User: The target is the YopX protein domain-containing protein from Bacillus: MIKFNYFDEESNRMVSWSELCSNENFEIRAFEDGLFLFDMSRRDECGYEYEMKGTFYLFSGKKDMHNREIYDGHLMHVKGHSVPFIVTLQEGSFMLEAKDNTLSMALSPYQSDEIEIAGDIYQLV
The starting nanobody, numbered sequentially along its chain: QVQLVESGGGSVQAGGSLRLSCAASGTTDDIFAMGWFRQAPGKEREGVAALLLLNDKPYYADSVKGRFTVSLDNAKNTVYLQMNSLKPEDTALYYCAARLWSSSGSSGQEGYKYWGQGTQVTVSA

Co-folded model of the target and the binder:
Amino acid sequence: MIKFNYFDEESNRMVSWSELCSNENFEIRAFEDGLFLFDMSRRDECGYEYEMKGTFYLFSGKKDMHNREIYDGHLMHVKGHSVPFIVTLQEGSFMLEAKDNTLSMALSPYQSDEIEIAGDIYQLV
Amino acid sequence: QVQLVESGGGSVQAGGSLRLSCAASGTTDDIFAMGWFRQAPGKEREGVAALLLLNDKPYYADSVKGRFTVSLDNAKNTVYLQMNSLKPEDTALYYCAARLWSSSGSSGQEGYKYWGQGTQVTVSA
Repeated sequence: MIKFNYFDEESNRMVSWSELCSNENFEIRAFEDGLFLFDMSRRDECGYEYEMKGTFYLFSGKKDMHNREIYDGHLMHVKGHSVPFIVTLQEGSFMLEAKDNTLSMALSPYQSDEIEIAGDIYQLV
Repeated sequence: QVQLVESGGGSVQAGGSLRLSCAASGTTDDIFAMGWFRQAPGKEREGVAALLLLNDKPYYADSVKGRFTVSLDNAKNTVYLQMNSLKPEDTALYYCAARLWSSSGSSGQEGYKYWGQGTQVTVSA
């Protein structure tokens, strides 16, 4: 299933897929250079439709041991490893990447009881 | 355990450029992100730019996008902030900060546990 969350830089919060779908003021528009989120209840300084400032993070298709959906940008604890990993999307595949560049693993082989969401990278600034 | 030393601040006329440096020492292999923050007199400290060290992915505050560039020199454990098209509004004390892998679960500025002393940037009209 293709779905994503949106990190809104102005409010510093994650807008879930559920809220993206249910809020009548949100419109997702596709352009040649990607997807953009608009808030139809607002206008920019020039009177145009308001383009929100943020980033989409894709659902991996997998859940952790607490039945939480794993997204691009999540930090994961992985059974058998003492260091956390970042979930990244690389060339169409979700990967678990540790701070050591030589330790990079595919997400797909792990069972839910082997992985746990420990945080995220969304609010860096 | 991590020490951060900023340099490169100074005075410049509007439209000019400056390059800030942040040299990291100590247990630098535990650093997961480096951020630049700034504080003008009488204002709250705000995020400017950040770099995720795993993949060199940059993040920028909206007010500096297109003008500032953050980059990494791995050989020197040094993060740079190239500031172009400077405006009087960019006048502030600029801080370098580090976010560690061991700080998992934290979000935003609160995740940055190590801070430099700051370097002054002054942009005259």

Advisor: All structures and binding effects here are computed rather than measured.

User: The first design combines F32W, L54V and Y59L. Binder Phe32 in CDR1 rests on target Ile86 and Ile121. In CDR2, Leu54 meets target Ile86, Glu97 and Lys99, and Tyr59 meets target Leu124. What happens?

Advisor: The combination is predicted to impair binding and is dropped. No reliable pose emerges, and the loss cannot be assigned to any one replacement.

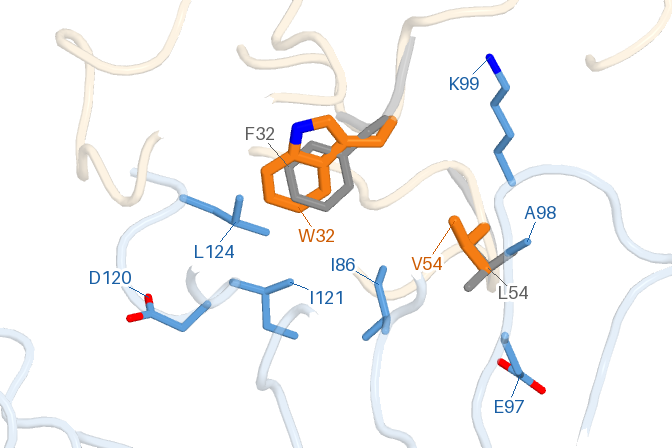
L54V and F32W near target Ile86, Lys99 and Ile121, with old side chains gray, new ones orange and target residues blue. Dashes in these pictures mark polar contacts in a single prediction; the text counts only contacts that most of the models share.

User: What about W101Y? This CDR3 tryptophan lies against target Pro84, Phe85, Ala98 and Lys99.

Advisor: Predicted binding is about the same, so Trp101 stays. Tyrosine settles on target Leu75 and Pro84. Binder Arg99 gains packing and Ser107 a hydrogen bond, perhaps offsetting the smaller ring and the lost salt bridge from binder Asp30 to target Lys99.

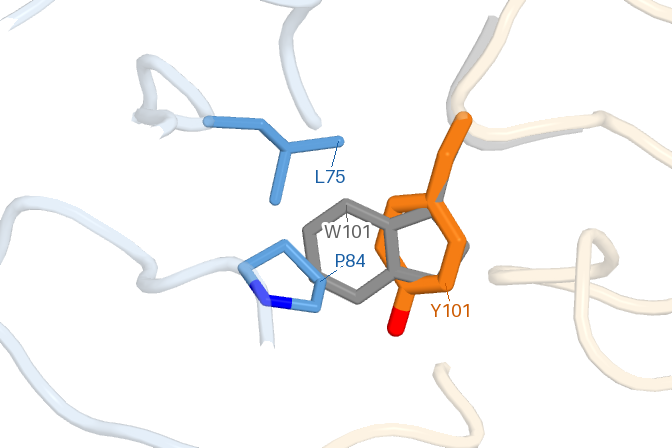
W101Y beside target Leu75 and Pro84.

User: And A33D with L54Q? Ala33 in CDR1 grazes target Leu124, while Leu54 covers target Ile86, Glu97 and Lys99.

Advisor: These are predicted to impair binding severely and are discarded. The pose is uncertain, but polar groups may be costly beside nonpolar target Leu124 and Ile86.

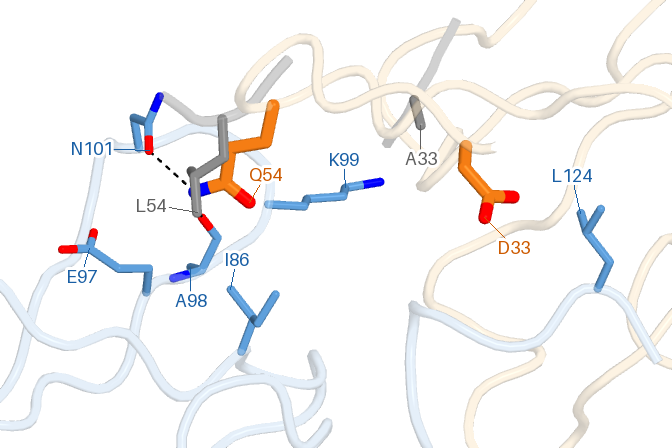
L54Q and A33D with target Ile86, Glu97, Lys99 and Leu124.

User: Next are G105S and Y112N in CDR3. Gly105 shares a backbone hydrogen bond with target Ala118. Tyr112 packs against target Leu124 and bonds to its backbone.

Advisor: Little change in binding is predicted, and neither is kept. Ser105 only brushes target Ala118, Asn112 makes no lasting contact, and binder Asp30 loses its salt bridge. Binder Arg99 now leans on target Leu124, possibly compensating.

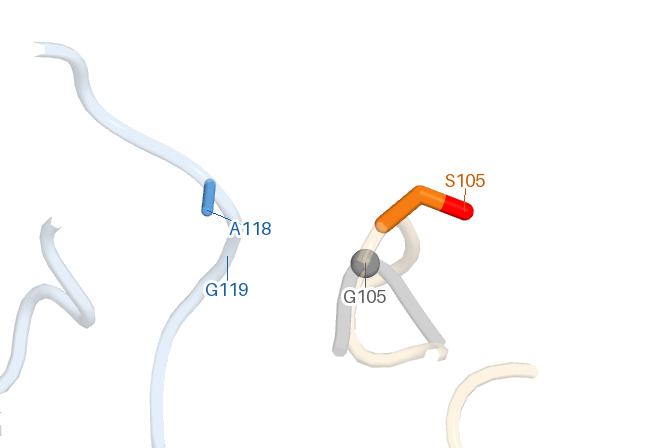
G105S next to target Ala118 and Gly119.

User: What does L52K do? Leu52 in CDR2 lightly touches target Ile86, Ile121 and Leu124.

Advisor: This replacement alone is predicted to impair binding greatly, so leucine remains. No dependable pose is found. Lysine probably brings a charge among nonpolar side chains, where it would shed water without gaining a partner.

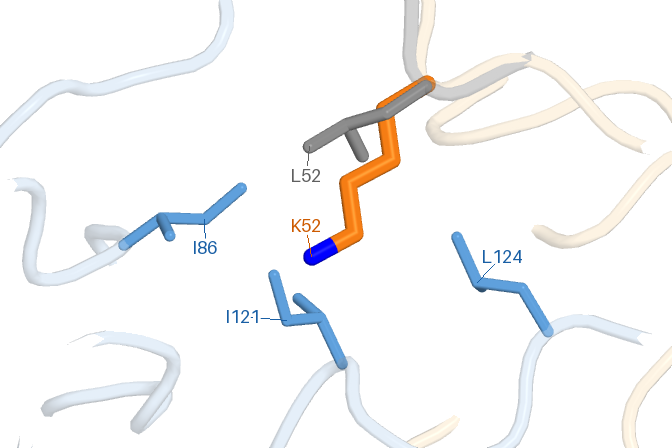
L52K amid target Ile86, Ile121 and Leu124.

User: How about L54Y, replacing the leucine against target Ile86, Glu97 and Lys99?

Advisor: Modelled binding is essentially unchanged, and Leu54 stays. Tyrosine contacts target Ile86 and Thr88 and makes a backbone hydrogen bond with target Asn101. A ring seems to fit, though added contacts from binder Leu52, Arg99 and Ser104 bring no net gain.

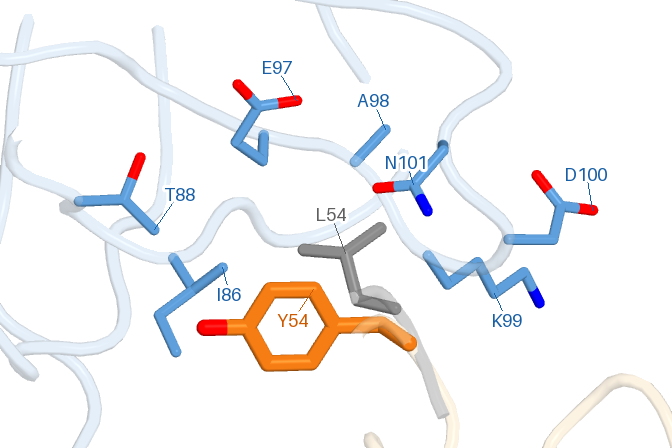
L54Y near target Ile86, Thr88 and Asn101.

User: Now take D30S, R99G and G105T. Asp30 in CDR1 forms a salt bridge with target Lys99. In CDR3, Arg99 skims target Asp120, Gln123 and Leu124, and Gly105 bonds to target Ala118.

Advisor: Together they are predicted to impair binding sharply and are set aside. No trustworthy pose results. Other designs lose that salt bridge harmlessly, so altered CDR3 shape may matter more.

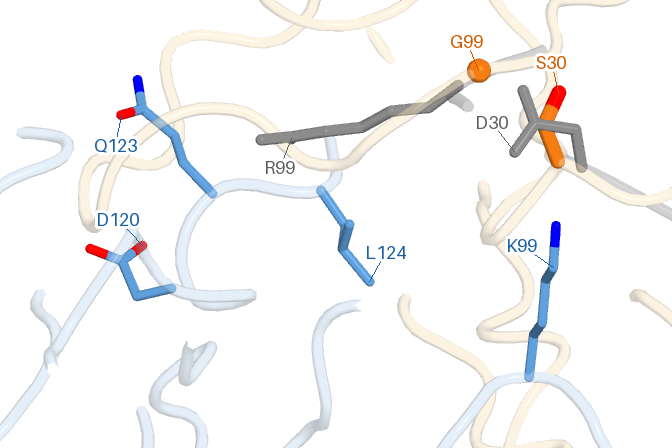
D30S and R99G with target Lys99, Asp120, Gln123 and Leu124.

User: What about N55Y and W101V? Asn55 in CDR2 has no regular contact, while Trp101 covers target Pro84, Phe85, Ala98 and Lys99.

Advisor: The pair is predicted to impair binding and is not retained. The pose is unresolved. Valine may be too small to replace a broad ring, though Tyr55 could also contribute.

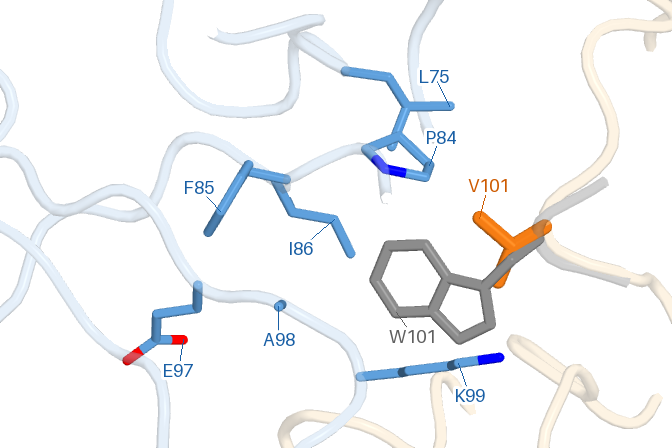
W101V near target Pro84, Phe85, Ala98 and Lys99.

User: And R99N by itself? The arginine makes only glancing contact with target Asp120, Gln123 and Leu124.

Advisor: It is predicted to improve binding, giving the best design so far. Asn99 has no persistent target contact, but binder Leu52 now packs against target Leu124, and binder Tyr59 against target Val125. Removing the long, charged side chain may let these neighbors settle closer.

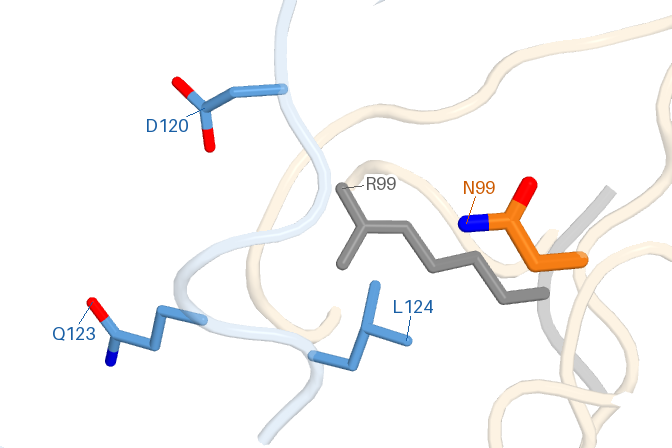
R99N beside target Asp120, Gln123 and Leu124.

User: From there, consider N99R, W101Y and S103R, all in CDR3. Asn99 and Ser103 lack stable contacts, and Trp101 now lies on target Ile86, Ala98 and Lys99.

Advisor: This set is predicted to impair binding, so it is dropped. Arg99 meets target Leu124, and Tyr101 only target Pro84. Arg103 rests on target His77 and forms a salt bridge with target Glu116. Undoing R99N could account for the loss despite that new bridge.

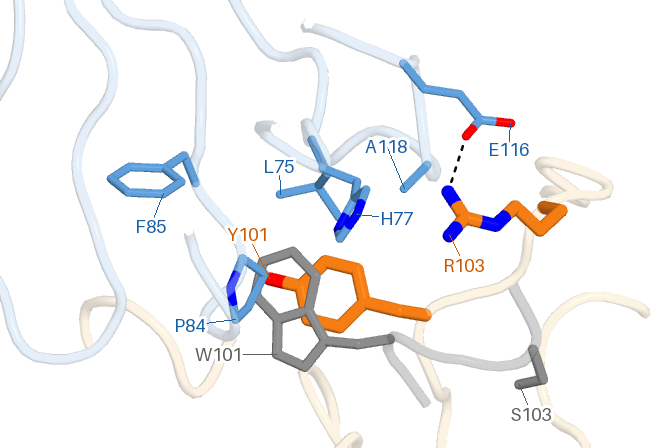
W101Y and S103R with target His77, Pro84 and Glu116.

User: What happens with Y59V? Tyr59 hydrogen-bonds to the backbone of target Ile121 and contacts target Leu124 and Val125.

Advisor: Valine is predicted to impair binding, and tyrosine stays. Val59 keeps only target Leu124, while binder Leu52 and Trp101 also lose packing. The site probably benefits from tyrosine's reach and hydroxyl.

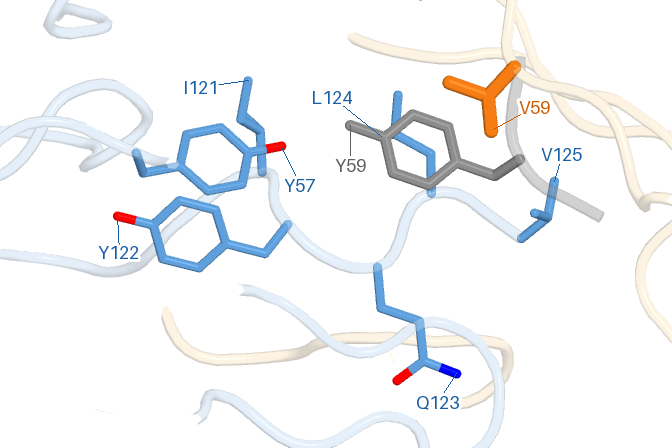
Y59V near target Ile121, Leu124 and Val125.

User: And A33L with Y59F? Ala33 just reaches target Leu124, and Tyr59 has those same contacts with target Ile121, Leu124 and Val125.

Advisor: They are predicted to impair binding heavily, and neither is adopted. No clear pose forms. Phenylalanine lacks the hydrogen-bonding hydroxyl and leucine may crowd the interface, but their effects cannot be separated.

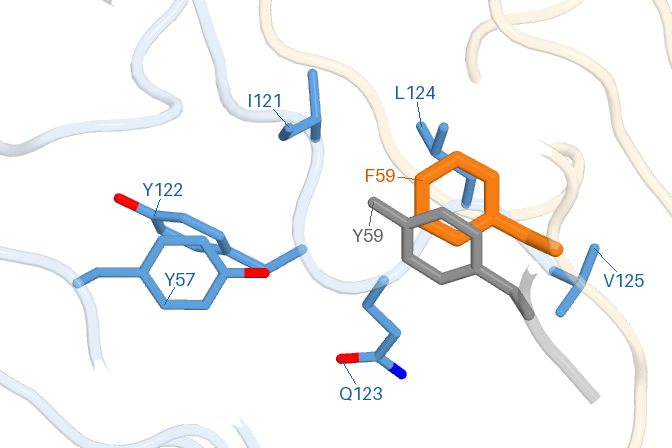
Y59F beside target Ile121, Leu124 and Val125.

User: What of D29Y, A50S and L54P? Asp29 in CDR1 sits near the like-charged target Asp100. In CDR2, Ala50 contacts target Leu124, and Leu54 now only grazes target Ile86.

Advisor: The design is predicted to impair binding greatly and is abandoned. Its pose is unreliable. Proline could distort CDR2, or serine could disturb nonpolar packing, outweighing any relief from charge repulsion.

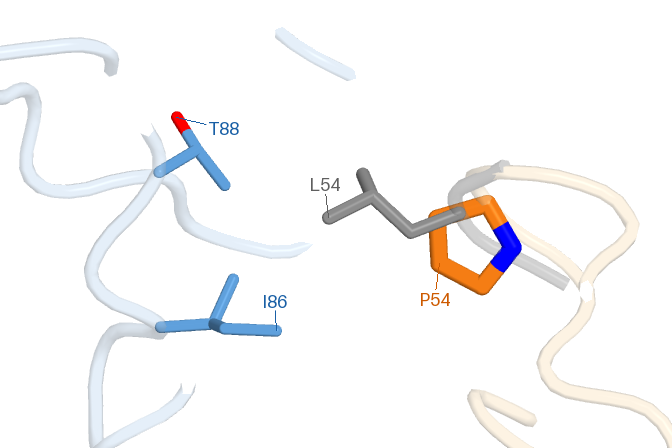
L54P near target Ile86 and Thr88.

User: Next come S102T and G108P in CDR3. Ser102 has no consistent contact, and Gly108 lightly touches target Gln123 and Val125.

Advisor: These are predicted to improve binding, and both join the best design so far. Thr102 brushes target Ala118 and Gly119, while Pro108 packs against target Gln123 and Val125. The pose shifts: binder Thr28 gains a backbone hydrogen bond with target Lys99, and binder Phe32 gains target Pro84 and Ile86, while binder Tyr59 and Trp101 lose some packing. Proline may add surface and stiffen the loop, though threonine could share the credit.

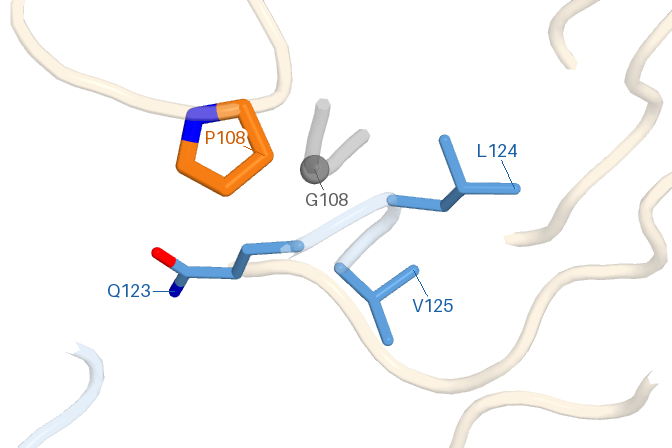
G108P with target Gln123, Leu124 and Val125.

User: How do F32E and L52F fare? Phe32 now rests on target Pro84, Ile86 and Lys99, and Leu52 on target Ile121 and Leu124.

Advisor: Their predicted effect is to impair binding severely, so both are discarded. No convincing pose appears. Glutamate may be poorly suited to a largely nonpolar patch, and phenylalanine may overfill the leucine's space.

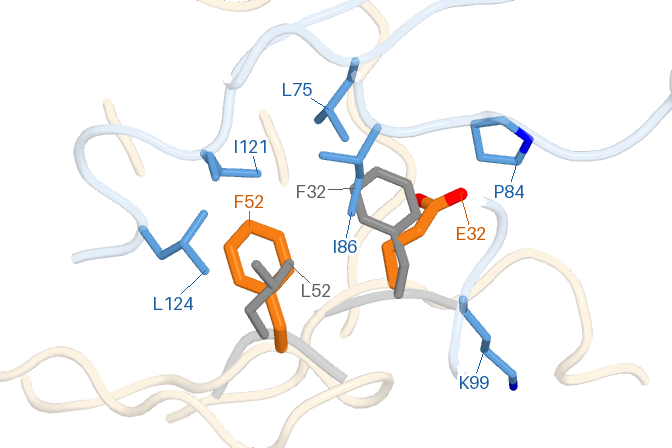
F32E and L52F near target Pro84, Ile86, Ile121 and Leu124.

User: And F32V, L54F and S103T? Phe32 covers target Pro84, Ile86 and Lys99, Leu54 meets target Ile86 and Asn101, and Ser103 shares a backbone hydrogen bond with target Ala118.

Advisor: The trio is predicted to improve binding and becomes the best design so far. Val32 keeps target Pro84, Phe54 spreads across target Ile86, Glu97, Ala98 and Lys99, and Thr103 preserves the backbone bond. Shrinking residue 32 may make room for the ring at 54, though no replacement is isolated here.

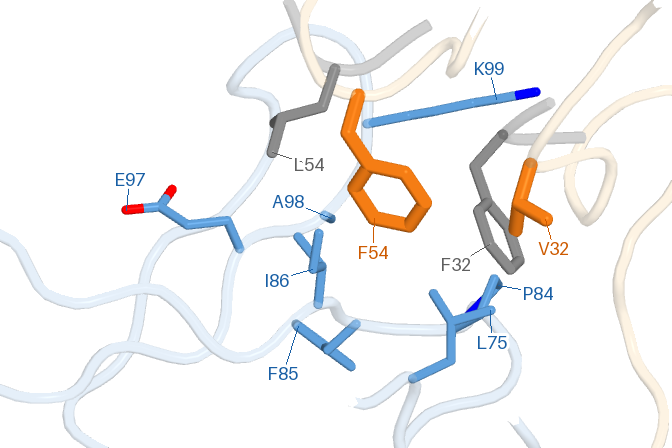
L54F and F32V with target Pro84, Ile86, Glu97, Ala98 and Lys99.

User: What about F54I, replacing that ring on target Ile86, Glu97, Ala98 and Lys99?

Advisor: Isoleucine is predicted to impair binding, so Phe54 stays. Ile54 no longer reaches target Glu97, and binder Ile31 loses a backbone hydrogen bond with target Lys99. In this pose, a flat ring probably covers the surface better than a branched chain.

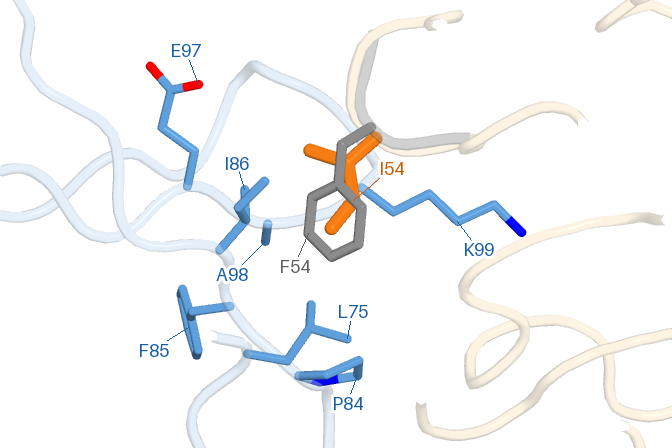
F54I beside target Ile86, Glu97, Ala98 and Lys99.

User: Which design is best overall, and what does this target want?

Advisor: The best carries F32V, L54F, R99N, S102T, S103T and G108P: QVQLVESGGGSVQAGGSLRLSCAASGTTDDIVAMGWFRQAPGKEREGVAALLLFNDKPYYADSVKGRFTVSLDNAKNTVYLQMNSLKPEDTALYYCAANLWTTSGSSPQEGYKYWGQGTQVTVSA

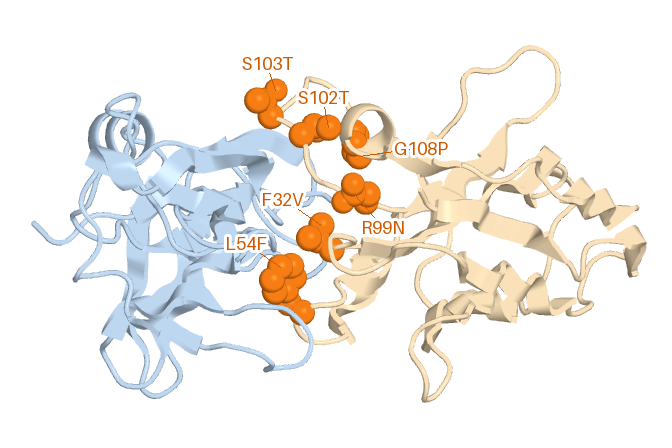
The whole final complex, with the target pale blue, the binder pale orange and side chains that differ from the start as orange spheres.

Together these replacements are predicted to improve binding greatly over the start, with moderate confidence in the interface.

The predictions favor nonpolar cover for the target's Ile121 to Val125 stretch, supplied by binder Ala50, Leu52 and Pro108, with Tyr59 adding both packing and a hydrogen bond. They favor phenylalanine at binder 54, over target Ile86 and Glu97 to Lys99, paired with a compact Val32 on target Pro84. An aromatic side chain suits binder 101, where tryptophan finally contacts target Leu75 to His77, Pro84 and Ala118. At binder 99, asparagine is preferred to arginine.

Polar contacts complete the modelled interface. Binder Thr28 and Ile31 bond to target Lys99, Thr103 to target Ala118, Ser104 to target Asp120, and Tyr112 to target Leu124, while framework Lys76 pairs with target Asp100.

The predictions argue against lysine at binder 52, valine at 59 and isoleucine in place of Phe54. Less certainly, since these changes come only in combinations, they disfavor charge at 32 or 33, extra bulk at 33 or 52, proline at 54 and a small side chain at 101.